# Substitutions in a minibinder against a Knr4/Smi1-like protein

The target is the Knr4/Smi1-like domain-containing protein of *Filimonas zeae*.

Target sequence: MSNYKYMKFLLEYKEYAGIDDTISDAELVKLEAKWGVQFPVAYREVFMILGKHYAFEIGGENSYSYPDFGGMRNEAKEIVAVAGVDIQVGRNDFVFCCTEDIEAFWFLKLNKGDNPPVYFFQNGNEDYTMVASSFSAFVKMQSWYQYFLKTKDRG

Starting binder: SYLKVVIQVMQPLADKTKNERLKELVKEFFKKGKVDEEVLEKMIKELEKVKEKYKDDEEIAELAQDYIDTLKIAIENIDKFNKQYN

Predicted complex (target, then binder):
Amino acid sequence: MSNYKYMKFLLEYKEYAGIDDTISDAELVKLEAKWGVQFPVAYREVFMILGKHYAFEIGGENSYSYPDFGGMRNEAKEIVAVAGVDIQVGRNDFVFCCTEDIEAFWFLKLNKGDNPPVYFFQNGNEDYTMVASSFSAFVKMQSWYQYFLKTKDRG
Amino acid sequence: SYLKVVIQVMQPLADKTKNERLKELVKEFFKKGKVDEEVLEKMIKELEKVKEKYKDDEEIAELAQDYIDTLKIAIENIDKFNKQYN
């Protein structure tokens, strides 16, 4: 708990929001085994702090469902195939958020370190692009976190 | 679009640091109706001032740097971000 490297800023939010939930290290290990992946440290920390109460809502348009992480890889492959672009969604591409209209997805590259960049692909583009230099930066940009920052100083 | 959300939620930082120029640039961004490199460059300059002014406040300085990094990514990929604007 006290040794969070990347997501310590969420601890204050956790208290503010009254979040009492967490996902244990043992449960995360089971998920990793189920999906054949090793989560980046920054990604694990979000679940360990916020449990099932986090969401990657960018303007309220996107959804993300615990615990169906591996399912979104198939949606991402379908998006790429429909778009007709030469992009491979490979073993290192961990898709953690997909739009409800199945037109766009966000992903991490599992070989890019403990706090990896966030990449994004949308139908209509010829290639994916980096949208955040680190996963922790991406989480800070979520509307619910930014709203918390605005309101915490009034109290 | 992701960038529109990022720009919109930059407002709390501008309010907290009382940076009126940054508030004006947020409004200017949305007036343009597209990703305008000059507006983003001006935002980066204001965020550098915020980072320096609040260098002893780790939370604010890191957030300012995270915004700077995001805006630089948008400038480097401006055509893709304009396709994502709506």

All structures and binding changes described here are computed predictions, not laboratory measurements.

## Trial 1: D66E

With D66E in helix 4, the binder is predicted to bind far worse than the starting design, which serves as the reference. D66 rests against target A137 and forms a salt bridge with target K140. Glutamate keeps the charge and adds one methylene, but the variant cannot be placed reliably on the target, so the cause is unclear.

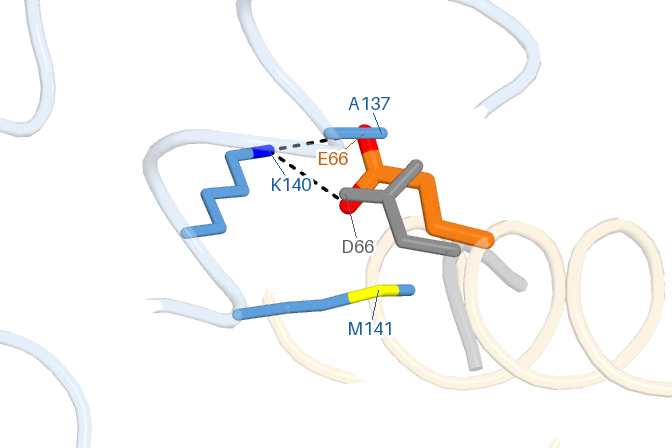
D66E beside target A137, K140 and M141, with the old side chain gray, the new one orange and target residues blue. In every panel, a dashed line is a polar contact in that particular model; the discussion ignores those that don't recur across predictions.

## Trial 2: D66E and F81H

Pairing D66E with F81H also gives far lower predicted affinity. In helix 5, F81 meets target V131, a nonpolar partner that may suit histidine poorly. Again no dependable pose emerges, and because D66E alone is so costly, the effect of F81H is unresolved.

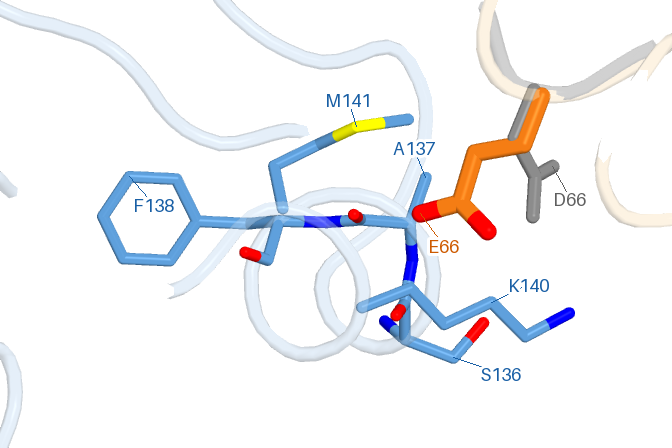
D66E near target A137, K140 and M141, with the variant laid onto the reference pose.

## Trial 3: N77F and K80Q

N77F with K80Q is predicted to be severely damaging. Binder loop residue N77 hydrogen-bonds to target T129, while binder K80 lies against T129 and bonds to the backbone of target Y128. Phenylalanine cannot supply asparagine's hydrogen bond, a plausible cost, although the variant's placement is too uncertain to show it.

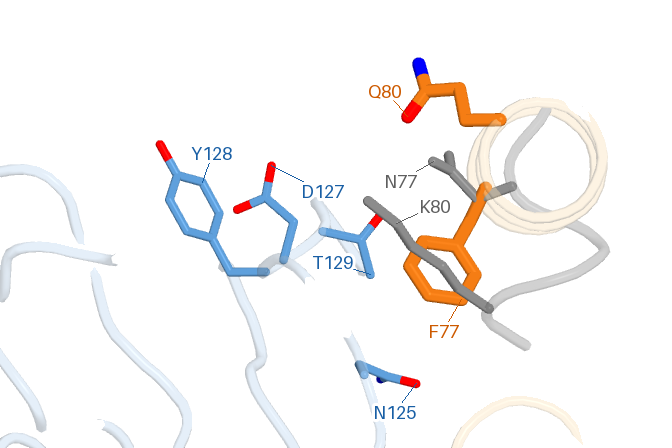
N77F and K80Q near target Y128 and T129, with the variant laid onto the reference pose.

## Trial 4: V5I, P12L and D66E

The combination of V5I, P12L and D66E is predicted to bind better and becomes the reference. In helix 1, I5 keeps the contact with target I58, and L12 meets target Q146 and Y147 where proline met K150. E66 retains the bridge to target K140, and binder D15 gains one to target K150.

Since D66E alone is unfavorable, one or both helix 1 substitutions apparently compensate. Replacing proline may steady the helix by restoring a backbone hydrogen-bond donor.

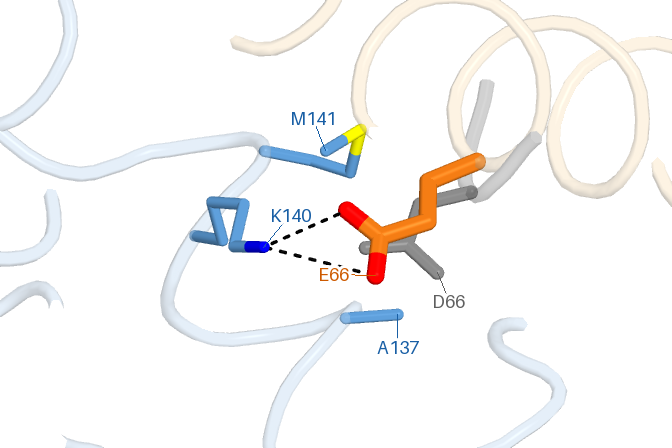
D66E with target A137, K140 and M141.

## Trial 5: L13Y and K83L

L13Y and K83L are predicted to be tolerated, with essentially no change, and are not carried forward. Both original side chains only graze the target. Y13 finds no lasting partner, while L83 settles against target N125. Elsewhere, contacts gained by binder Y2 and V9 may balance those lost by V9 and L12.

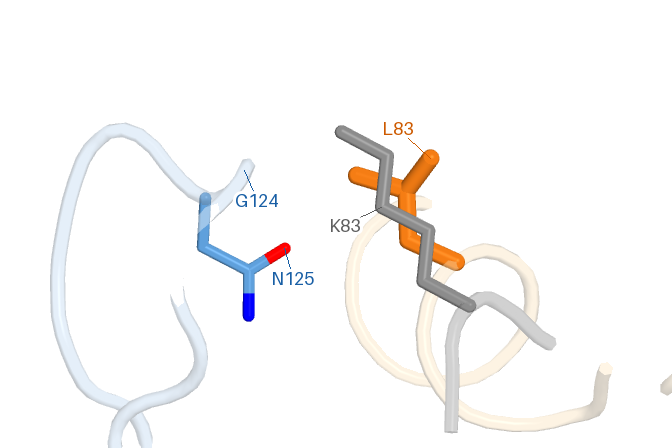
K83L beside target G124 and N125.

## Trial 6: Y2F

Predicted affinity is far lower with Y2F alone. In helix 1, Y2 lies against target I58, V131 and F138, and phenylalanine keeps only the latter two. Binder E59 also loses target L149. The hydroxyl appears important, though it has no identified hydrogen bond to the target in this reference, and the contacts hardly explain so large an effect.

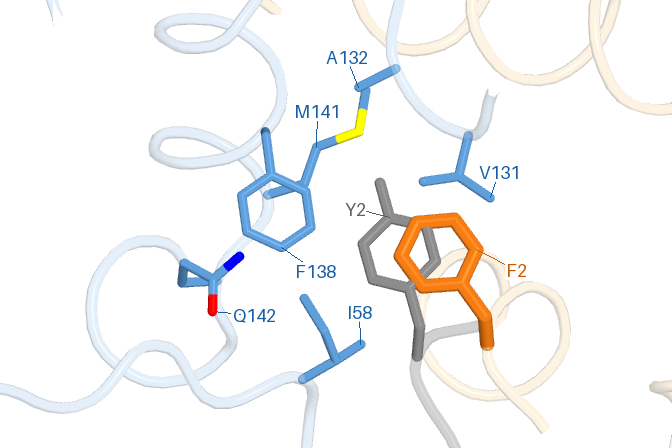
Y2F among target I58, V131 and F138.

## Trial 7: I5A, D15S and Q84N

Together, I5A, D15S and Q84N are predicted to be strongly damaging. Each shortens a side chain: A5 scarcely reaches target I58, S15 gives up the bridge to target K150, and N84 trades packing against target F120 for a hydrogen bond to N125. The new bond presumably cannot repay the combined losses.

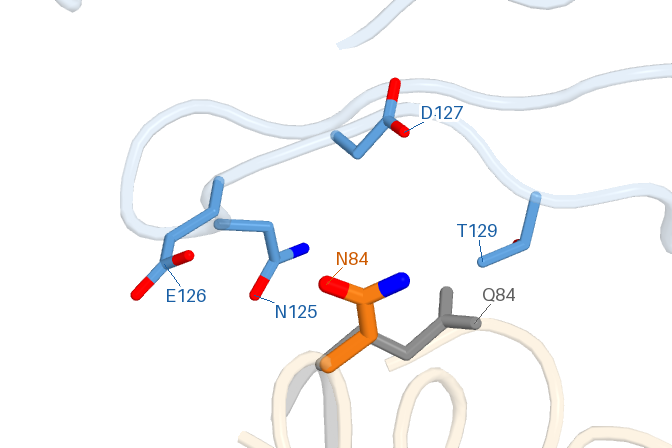
Q84N near target N125, E126, D127 and T129, with the old binder laid onto the new pose.

## Trial 8: I5V, E59I and L63I

A binder carrying I5V, E59I and L63I is predicted to bind worse. V5 still reaches target I58. In helix 4, E59I removes a negative charge near target E12 and adds contact with target F9, while position 63 moves from target Q146 to K140. Any relief of repulsion seems outweighed, perhaps because β-branched side chains fit this helix less well.

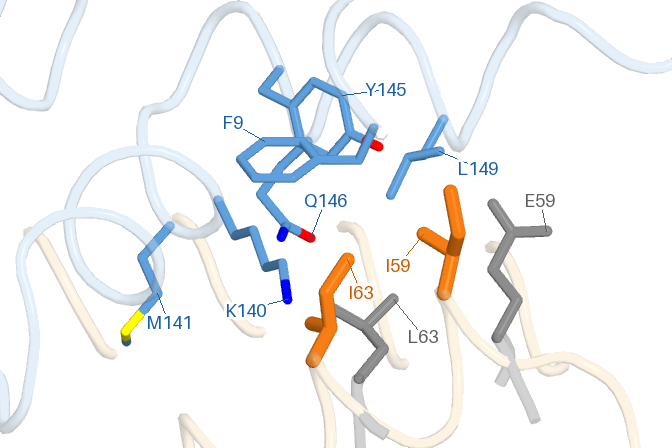
E59I and L63I with target F9, K140, Q146 and L149.

## Trial 9: Y2F, L12V and E66L

Y2F, L12V and E66L lower predicted affinity sharply. F2 again lacks contact with target I58, and V12 meets target K150 in place of Q146 and Y147. L66 touches target A137 and K140 but cannot form a salt bridge. Given trial 6, Y2F could suffice to explain the decline.

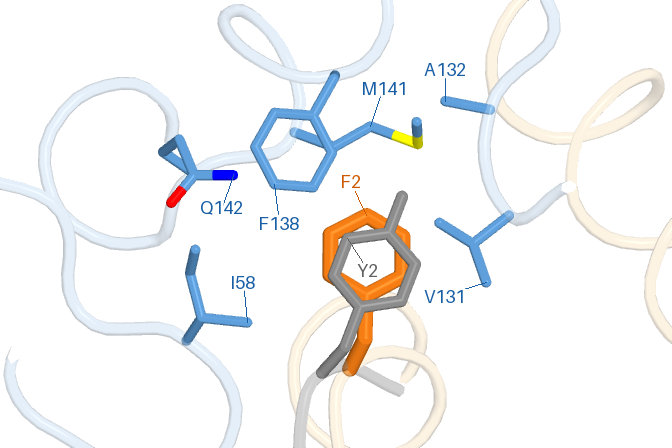
Y2F with target I58, V131, F138 and M141.

## Trial 10: D15Q, E59K and N77Q

The variant with D15Q, E59K and N77Q is predicted to bind much worse. K59 turns repulsion from target E12 into a salt bridge, and Q77 hydrogen-bonds to the backbone of target M130 instead of to T129. However, Q15 loses the bridge to target K150, and binder Y2 and I5 leave target I58. Loosening helix 1 may cost more than the new charge pair returns.

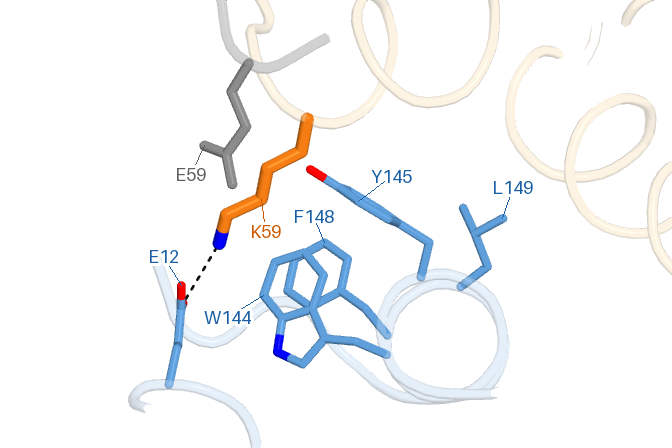
E59K near target E12, W144 and F148.

## Trial 11: I73L, K83R and Q84L

Predicted affinity is lower after I73L, K83R and Q84L. In helix 4, I73 spans target M130 through S133, mostly a strand, whereas leucine reaches only M130. R83 remains marginal, and L84 adds target Q122 and N125 to the F120 contact. Isoleucine's shape probably fits the strand better, although this trial does not isolate it.

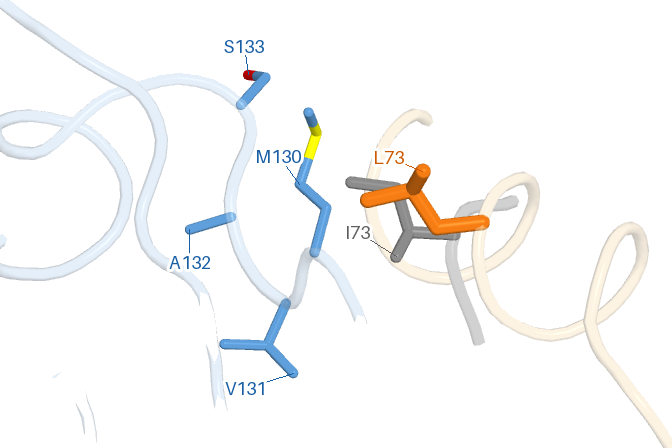
I73L against target M130, V131, A132 and S133.

## Trial 12: E20K and Q84M

E20K with Q84M is predicted to be advantageous, and this variant becomes the reference. Position 20, in helix 2, has no persistent target contact before or after. M84 keeps glutamine's partner, target F120, and its flexible, nonpolar side chain may suit that ring better.

The pose also shifts. Binder Y2 and I5 leave target I58, with Y2 gaining target A132 and M141 and I5 gaining target Y145. Neither substitution can be credited separately.

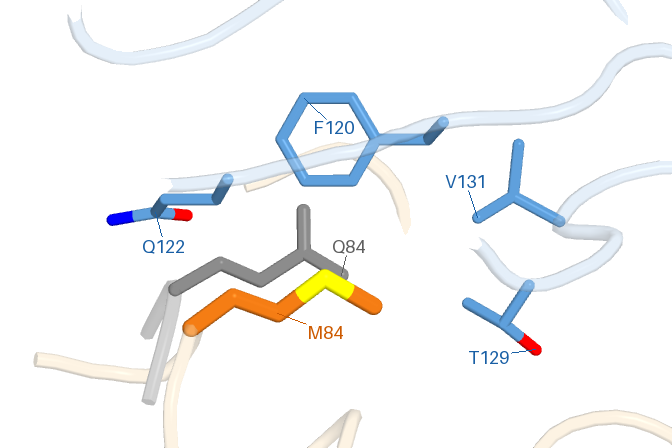
Q84M near target F120, Q122, T129 and V131.

## Trial 13: L12Y and F81H

Introducing L12Y and F81H makes predicted binding far worse. Position 12 exchanges target F148 for W144, and H81 loses phenylalanine's contact with target V131. Nearby, binder K80 and K83 stop packing against target T129 and N125, suggesting that helix 5 sits less securely.

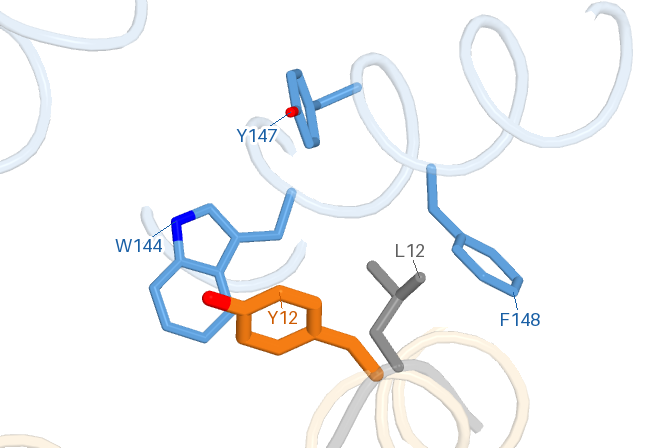
L12Y beside target W144, Y147 and F148.

## Trial 14: I5V, L12S and L63M

I5V, L12S and L63M are predicted to be highly damaging. V5 no longer holds target Y145, S12 loses target F148, and position 63 moves from target W144 to M141 and L149. Salt bridges appear elsewhere, including one from binder K16 to target D153, but they seem a poor replacement for packing against aromatic rings.

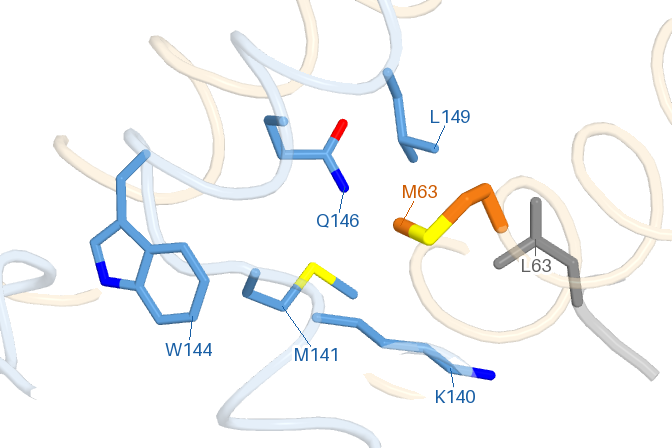
L63M with target M141, W144 and L149.

## Trial 15: I5L, F81Y and K83R

With I5L, F81Y and K83R, predicted affinity is much lower. Position 5 leaves target Y145 for G59, Y81 trades packing against target V131 for a hydrogen bond to the M130 backbone, and R83 loses lysine's bond to the backbone of target G124. The pose shifts and binder Y2 and V6 lose target M141, so disrupted nonpolar packing is a likely contributor.

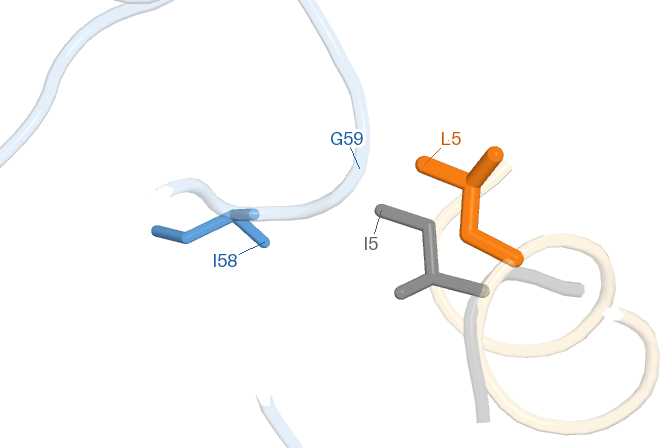
I5L near target I58 and G59, with the old binder laid onto the new pose.

## Trial 16: Y67M

The single substitution Y67M gives higher predicted affinity and is kept. Both side chains reach from helix 4 to target M141, but the slimmer methionine may let its neighbors settle more closely. Binder V9 now also meets M141, Y2 hydrogen-bonds to the backbone of target A137, and E62 bridges to target K140, while K80 loses contact with target D127.

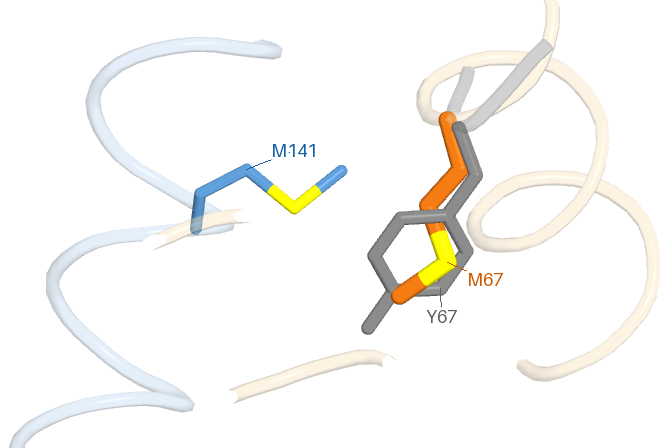
Y67M against target M141.

## The resulting design

The best design carries V5I, P12L, E20K, D66E, Y67M and Q84M. Its interface is modelled with confidence, and it is predicted to bind far better than the starting binder.

Final binder: SYLKIVIQVMQLLADKTKNKRLKELVKEFFKKGKVDEEVLEKMIKELEKVKEKYKDDEEIAELAQEMIDTLKIAIENIDKFNKMYN

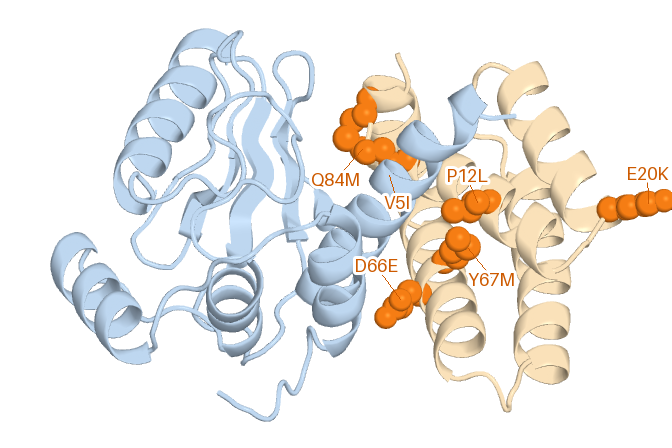
The final complex, with the target pale blue, the binder pale orange and side chains that differ from the start as orange spheres.

## What this target wants from a binder

The predictions favor nonpolar packing over the helical target surface formed by M141, W144, Y145 and F148. Binder I5, V6, V9, L12, L63 and M67 supply it with aliphatic or flexible side chains. The clearest preferences, each isolated by a single substitution, are tyrosine over phenylalanine at binder position 2 and methionine over tyrosine at 67.

Along the target's strands, the favored arrangement places binder I73 across M130 to S133, F81 on V131 and M84 on F120, although this evidence comes from combined substitutions. Acidic binder residues at 62 and 66 pair with target K140, and binder K80 bonds to the backbone of target Y128.

The predictions disfavor removing the binder's Y2 hydroxyl, as well as combinations that shrink positions 5 or 12, put a more polar ring at 81, or replace I73 or N77. Added salt bridges do not rescue the variants that give up helix 1 packing here. Even a conservative substitution depends on its setting: D66E is predicted to be severely damaging alone in the starting binder, yet is accommodated alongside I5 and L12.